Stepwise substitutions in a nanobody designed against an interleukin-1 receptor-associated kinase

The target is interleukin-1 receptor-associated kinase-a from Plakobranchidae.

Target sequence: MYSLNKGKTMSSSQWGSLSSGSKTKAKDSIANKSLCEIDYSVTLALIRNMDCDNGWIELASKCQYIAQQIFRLKEMRYKPNGSPTDTLLWELGCEGYKVKDLYEKLKEIRRLREVEILEEYGNVSDF

Starting nanobody, numbered sequentially along its chain: EVQLQASGGGFVQPGGSLRLSCAASGSPFKFLDMGWFRQAPGKEREFVSAISSGDDGTSYYADSVKGRFTISRDNSKNTVYLQMNSLRAEDTATYYCAPTLNIGSGEGAAYWGQGTQVTVSS

Co-folded model of the target and the binder:
């Protein structure tokens, strides 16, 4: 799966010391994260069902992808470690979508499992 | 960033038992298929057991451990366990937990966290 290796972050063992664990600012809220920056484990959780049941198609349609774009994403299934869902999430992130935008789209298409994944990842009140 | 910490290893005689724990932090644990993997010095990492995130928590085992090891999970504690019974010398390895990429294939995700050493010797 390409998403498993796409530049997601350095090892946490490289952290310098910070004086307190709450130095994270409001601008770092999960809801405002780009879809290109979400944690790998969250990506794995989102992909699990959406690649298998083709839920990414309805998501793409809600994000105004046209048939040709959807067909192109479908071809990702045939690439080594390819994922239509991961590719869609990456492309949406490149277009400026944030976690909160994905959250609202998933609610619109009634993807309750994936909505819950994002609620666990972020703070529900921030959405 | 997901942090996975395996613990509970130690020294045990053949025929003995150990229970490993793997606590996850910062992850959507209950939505992840989780696995145990092990690596002996000079060998490739190999699949041991996995448990699905599905409602029934379906369990999978490598043939070499089937009947002796039992995997379980507690989503309220973000923890997966491996009960290892009837231990043998060939079970000696560092044990790691990780999300699985494809539960049927036994392949783990790229980041594995720290492992716990299990040594079985008389």
């Amino acid at each position: 799966m390409y998403s498993l290796n796409k530049g997601k972050t350095m090892s946490s063992s490289q952290w310098g010391s910070l004086s307190s664990g709450s130095k994270t600012k409001a601008k770092d809220s999960i809801a405002n994260k780009s879809l290109c920056e979400i944690d790998y484990s969250v990506t794995l959780a989102l992909i699990r069902n959406m690649d298998c049941d083709n839920g990414w198609i309805e998501l793409a349609s809600k994000c105004q992808y046209i048939a040709q774009q959807i067909f192109r994403l479908k071809e990702m299934r045939y690439k080594p470690n390819g994922s239509p869902t991961d590719t869609l999430l990456w492309e949406l992130g490149c277009e400026g979508y944030k976690v909160k935008d994905l959250y609202e789209k998933l609610k619109e298409i009634r993807r309750l499992r994936e909505v819950e994944i994002l609620e666990e990842y972020g703070n529900v009140s921030d959405f | 960033e997901v942090q996975l910490q395996a613990s509970g290893g130690g020294f045990v005689q053949p025929g003995g038992s150990l229970r490993l724990s793997c606590a996850a932090s910062g992850s959507p644990f209950k939505f992840l298929d989780m696995g145990w993997f092990r690596q002996a010095p000079g060998k490739e990492r190999e699949f041991v057991s996995a448990i699905s995130s599905g409602d029934d928590g379906t369990s999978y085992y490598a043939d070499s451990v089937k009947g002796r090891f039992t995997i379980s999970r507690d989503n309220s504690k973000n923890t997966v366990y491996l009960q290892m019974n009837s231990l043998r010398a060939e079970d000696t390895a560092t044990y790691y937990c990780a999300p699985t990429l494809n539960i049927g294939s036994g392949e783990g995700a790229a980041y594995w966290g720290q492992g716990t050493q299990v040594t079985v010797s008389s």

All structures and effects on binding described here are computational predictions, not measurements.

The first step is Ala110Asp in the nanobody's CDR3, where alanine only grazes the target's Leu4 and Tyr40. It seems that this substitution is favorable to predicted binding, and it is carried forward. The aspartate has just a marginal contact with Tyr40, while the binder's Glu1 now packs against that tyrosine. With no new salt bridge or hydrogen bond, the contacts offer little explanation for the gain.

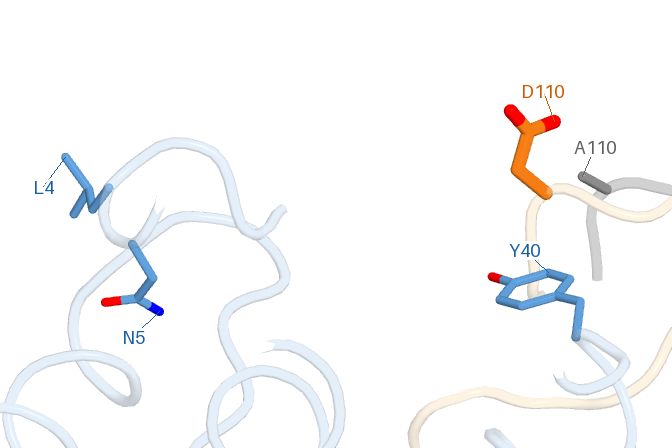
Ala110Asp near target Leu4, Asn5 and Tyr40, with the old side chain in gray, the new one in orange and target residues in blue. Dashes in these pictures mark polar contacts in a single prediction; only those that persist from model to model count as bonds in the text.

Ser27Glu alters a CDR1 serine that lightly touches the target's Glu120 and Tyr121. Carrying it, the modelled complex appears far less stable than the running best, and serine stays. No reliable pose emerges. A plausible cause is repulsion between the added carboxylate and Glu120.

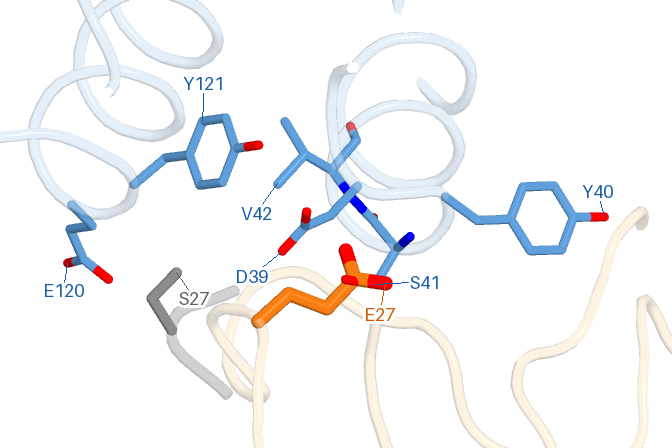
Ser27Glu, overlaid on the earlier design's pose, with target residues including Glu120 and Tyr121.

Asp33Phe replaces a CDR1 aspartate that lies against the target's Arg48 and forms a salt bridge with it. The binder is now predicted to bind much less readily, and the substitution is dropped. The model cannot place this variant with confidence. Phenylalanine probably fails because it removes the arginine's charge partner and brings a bulky ring into a polar site.

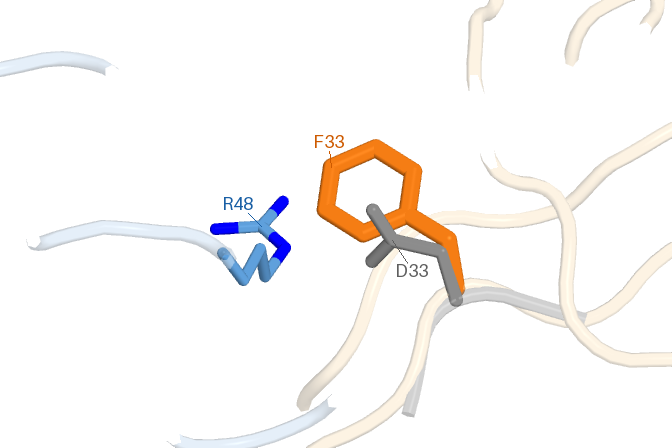
Asp33Phe, overlaid on the earlier design's pose, beside target Arg48.

Pro28Ile changes a CDR1 proline resting on the target's Ser41 and Val42. The calculation suggests better binding, and this variant becomes the running best. Isoleucine keeps both contacts and also reaches Glu120 and Tyr121. The binder's Ser27 gains a hydrogen bond to the backbone of Glu120, although its Leu32 loses contact with target Leu44. The larger nonpolar side chain likely fills the space between two helical segments of the target, and removing proline may let the loop adjust.

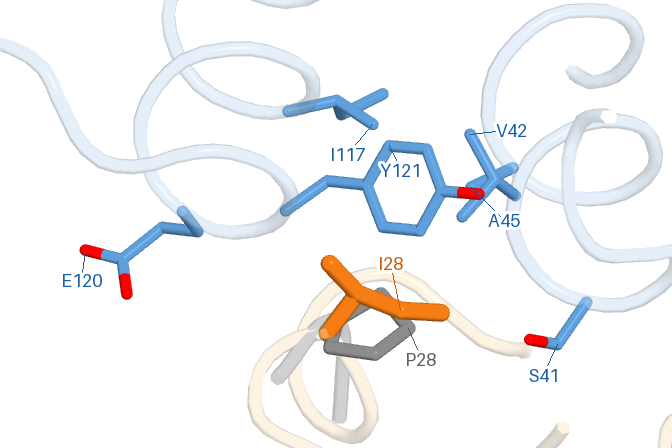
Pro28Ile among target residues including Ser41, Val42, Glu120 and Tyr121.

Phe31Gln also falls in CDR1. The phenylalanine packs against the target's Arg113, Glu116, Ile117 and Glu120, and its backbone hydrogen-bonds to Arg113. In the prediction, glutamine seems strongly unfavorable to binding, so Phe31 is retained. The variant has no dependable pose. Although this patch is rich in charged residues, their aliphatic stems and Ile117 probably form a seat that suits an aromatic ring better than a flexible amide.

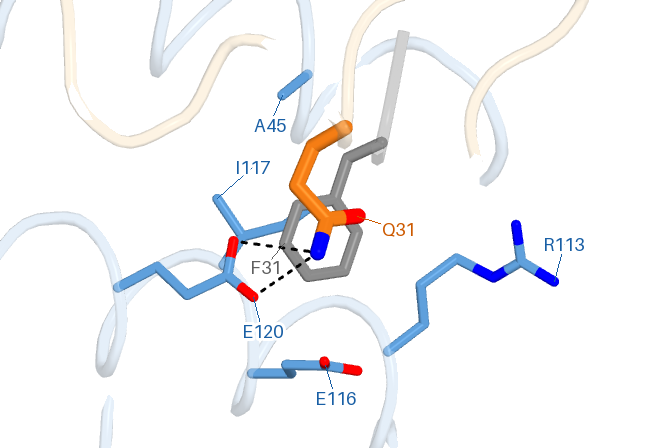
Phe31Gln with target Ala45, Arg113, Glu116, Ile117 and Glu120.

Gly106Tyr adds a side chain at a CDR3 position with no persistent target contact. The computed complex appears about as stable as the running best, which is unchanged. Tyrosine finds no lasting partner either, presumably because it lies too far from the target.

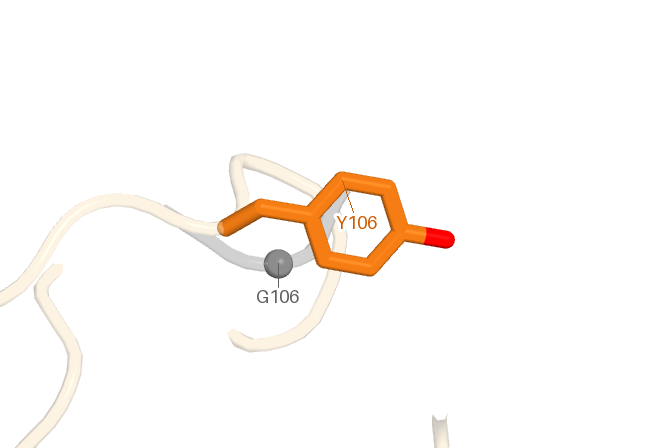
Gly106Tyr, with no target residue near enough to be drawn.

Asp33Gln returns to the binder's salt bridge with target Arg48. With this substitution the nanobody is expected to bind far less readily, and aspartate is kept. Glutamine hydrogen-bonds to Arg48, but the pose shifts and the CDR2 residues Ser52 and Ser53 both lose their hydrogen bonds to the arginine. Ser53 bonds to target Arg113 instead, and the binder's Leu101 meets target Ile47. Since both an aromatic and a neutral polar replacement fare badly, the short, negatively charged side chain seems to be what organizes this site.

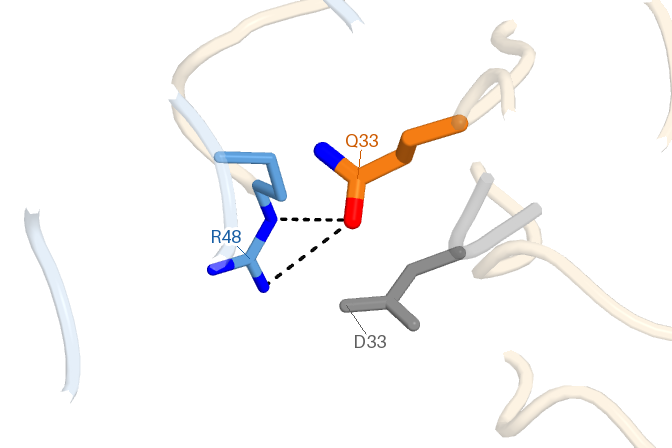
Asp33Gln beside target Arg48.

Glu107Gly removes a CDR3 side chain that hydrogen-bonds to Asn81 in a target loop. Modelling suggests essentially unchanged binding, and the running best keeps its glutamate. Glycine makes no regular contact with the target. The lost bond apparently contributes little, as is common for polar contacts that compete with water.

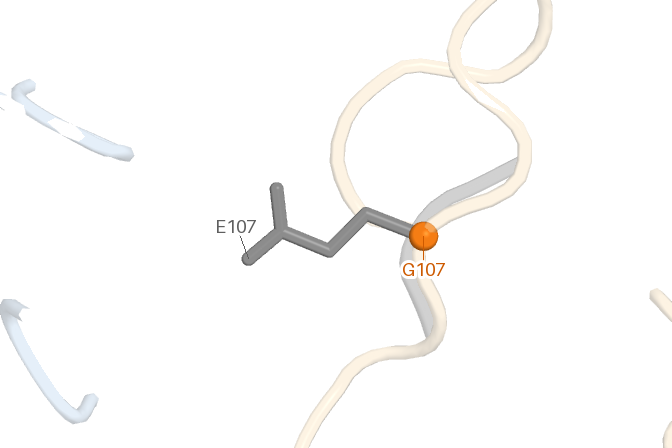
Glu107Gly, with the earlier binder overlaid on the new pose and no target residue within drawing range.

Tyr111Leu exchanges a CDR3 tyrosine that leans on the target's Tyr40. Placed in the running best, leucine seems favorable to computed binding, and it is adopted. It packs against both Tyr40 and Ser41, and the binder's Glu1 gains a hydrogen bond to Ser41. The smaller branched side chain may fit this helix more closely and leave room for the nanobody's N-terminus to settle.

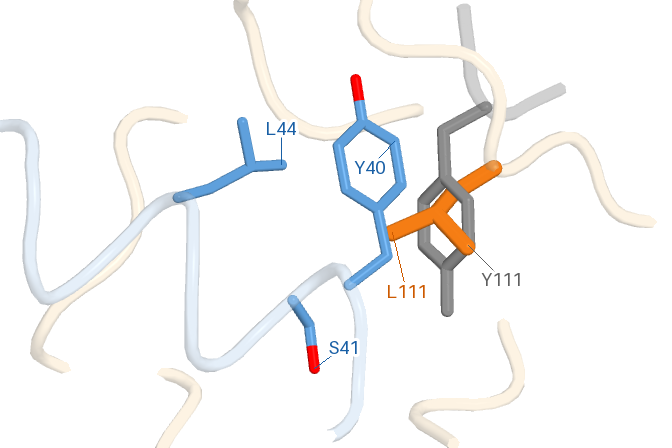
Tyr111Leu with target Tyr40, Ser41 and Leu44.

Gly54Ile lies in CDR2, where glycine just brushes the target's Arg48. Carrying isoleucine, the predicted complex appears roughly as stable as the running best, so glycine remains. The new side chain does pack against Arg48. That contact may be too exposed to matter, or may be offset by lost backbone flexibility.

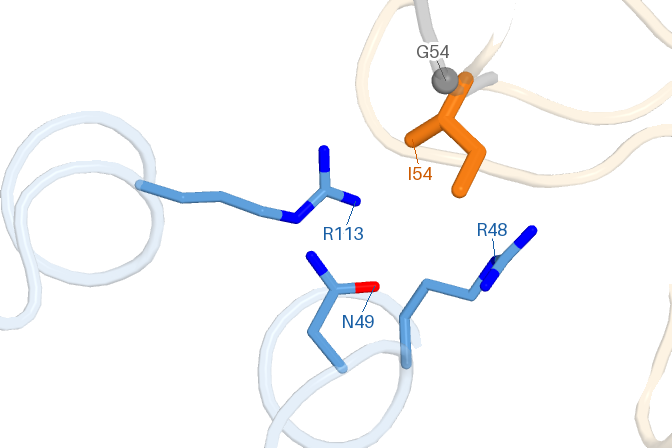
Gly54Ile near target Arg48, Asn49 and Arg113.

Asp33Gln is then tried in the design containing Leu111, where the aspartate still pairs with target Arg48. The binder is predicted to bind less readily, and the substitution is again set aside. As before, a hydrogen bond replaces the salt bridge, the binder's Ser52 and Ser53 release Arg48, and Ser53 bonds to target Arg113. The penalty is smaller in this background, but its recurrence supports a need for the charge.

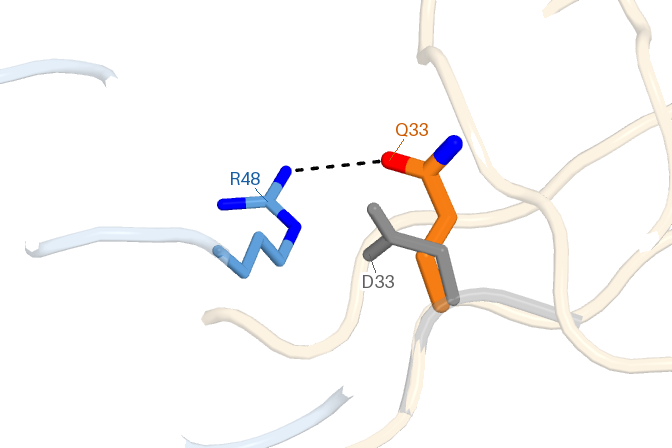
Asp33Gln in the Leu111 background, beside target Arg48.

Ile28Leu swaps isomers at the CDR1 position that spans the target's Ser41, Val42, Glu120 and Tyr121. The prediction suggests about the same binding, and isoleucine stays. Leucine touches only Ser41 and Val42. Elsewhere, the binder's Ala109 gains target Leu44 and its Leu32 loses target Ser41. The contacts with Glu120 and Tyr121 are therefore unlikely to be the whole reason isoleucine outperforms proline, and either branched aliphatic residue seems to serve.

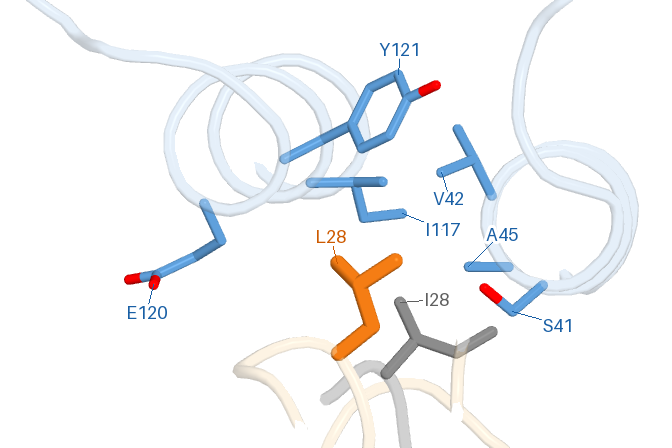
Ile28Leu among target residues including Ser41, Val42, Glu120 and Tyr121.

Ala109Tyr enlarges a CDR3 alanine that sits against the target's Tyr40. It seems that tyrosine here is unfavorable to modelled binding, and it is not kept. The ring contacts Leu44 as well as Tyr40, so lost packing does not account for the result. Its bulk may strain the loop.

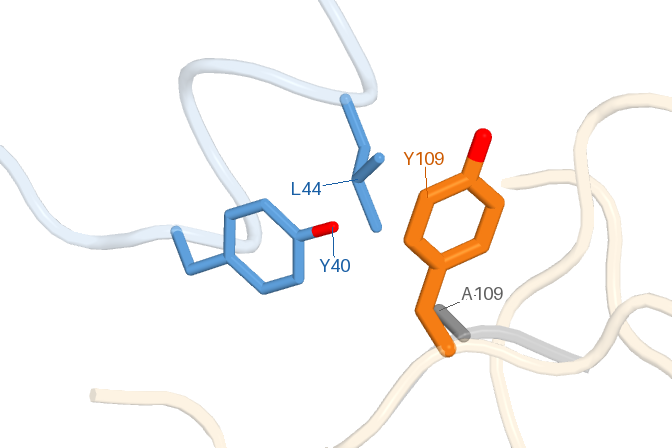
Ala109Tyr with target Tyr40 and Leu44.

Leu101Tyr changes a CDR3 leucine in slight contact with the target's Tyr40 and Leu44. The computed complex appears as stable as the running best, and leucine is retained. Tyrosine hydrogen-bonds to Tyr40 and packs on Leu44, which the binder's Ala109 now also reaches. These contacts do not explain the absence of a gain.

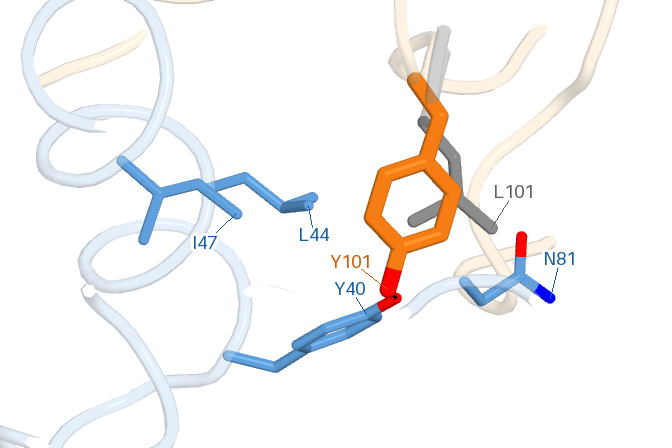
Leu101Tyr with target Tyr40, Leu44, Ile47 and Asn81.

Ser52Tyr replaces a CDR2 serine that hydrogen-bonds to the target's Arg48. The binder is expected to bind much as before, and the running best stands. Tyrosine only skims the arginine. This serine's bond thus appears dispensable, unlike the salt bridge from Asp33.

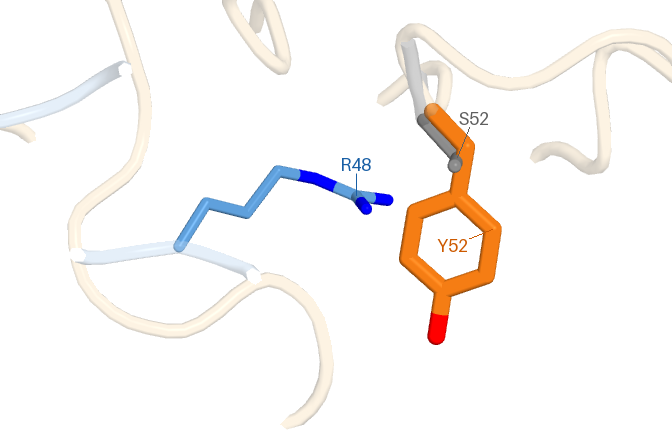
Ser52Tyr beside target Arg48.

The best design overall combines Pro28Ile, Ala110Asp and Tyr111Leu. It has a confidently modelled interface and is predicted to bind far better than the starting nanobody.

Final sequence: EVQLQASGGGFVQPGGSLRLSCAASGSIFKFLDMGWFRQAPGKEREFVSAISSGDDGTSYYADSVKGRFTISRDNSKNTVYLQMNSLRAEDTATYYCAPTLNIGSGEGADLWGQGTQVTVSS

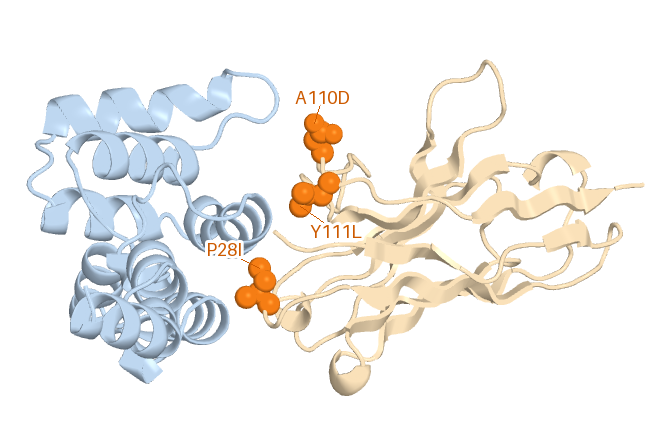
The final complex, with the target in pale blue, the binder in pale orange and side chains that differ from the start as orange spheres.

For this target, the predictions favor a binder anchored through CDR1: aspartate at position 33 to pair with target Arg48, phenylalanine at 31 to cover target Arg113, Glu116, Ile117 and Glu120, and isoleucine or leucine at 28 against target Ser41 and Val42. Near target Tyr40, they prefer leucine to tyrosine at binder position 111, a small residue at 109 and, for unclear reasons, aspartate to alanine at 110. The substitutions tried at binder positions 52, 54, 101, 106 and 107 make little predicted difference, even when they add contacts. The changes to avoid are glutamate at 27 beside target Glu120, loss of the ring at 31, loss of the charge at 33 and a bulky aromatic at 109.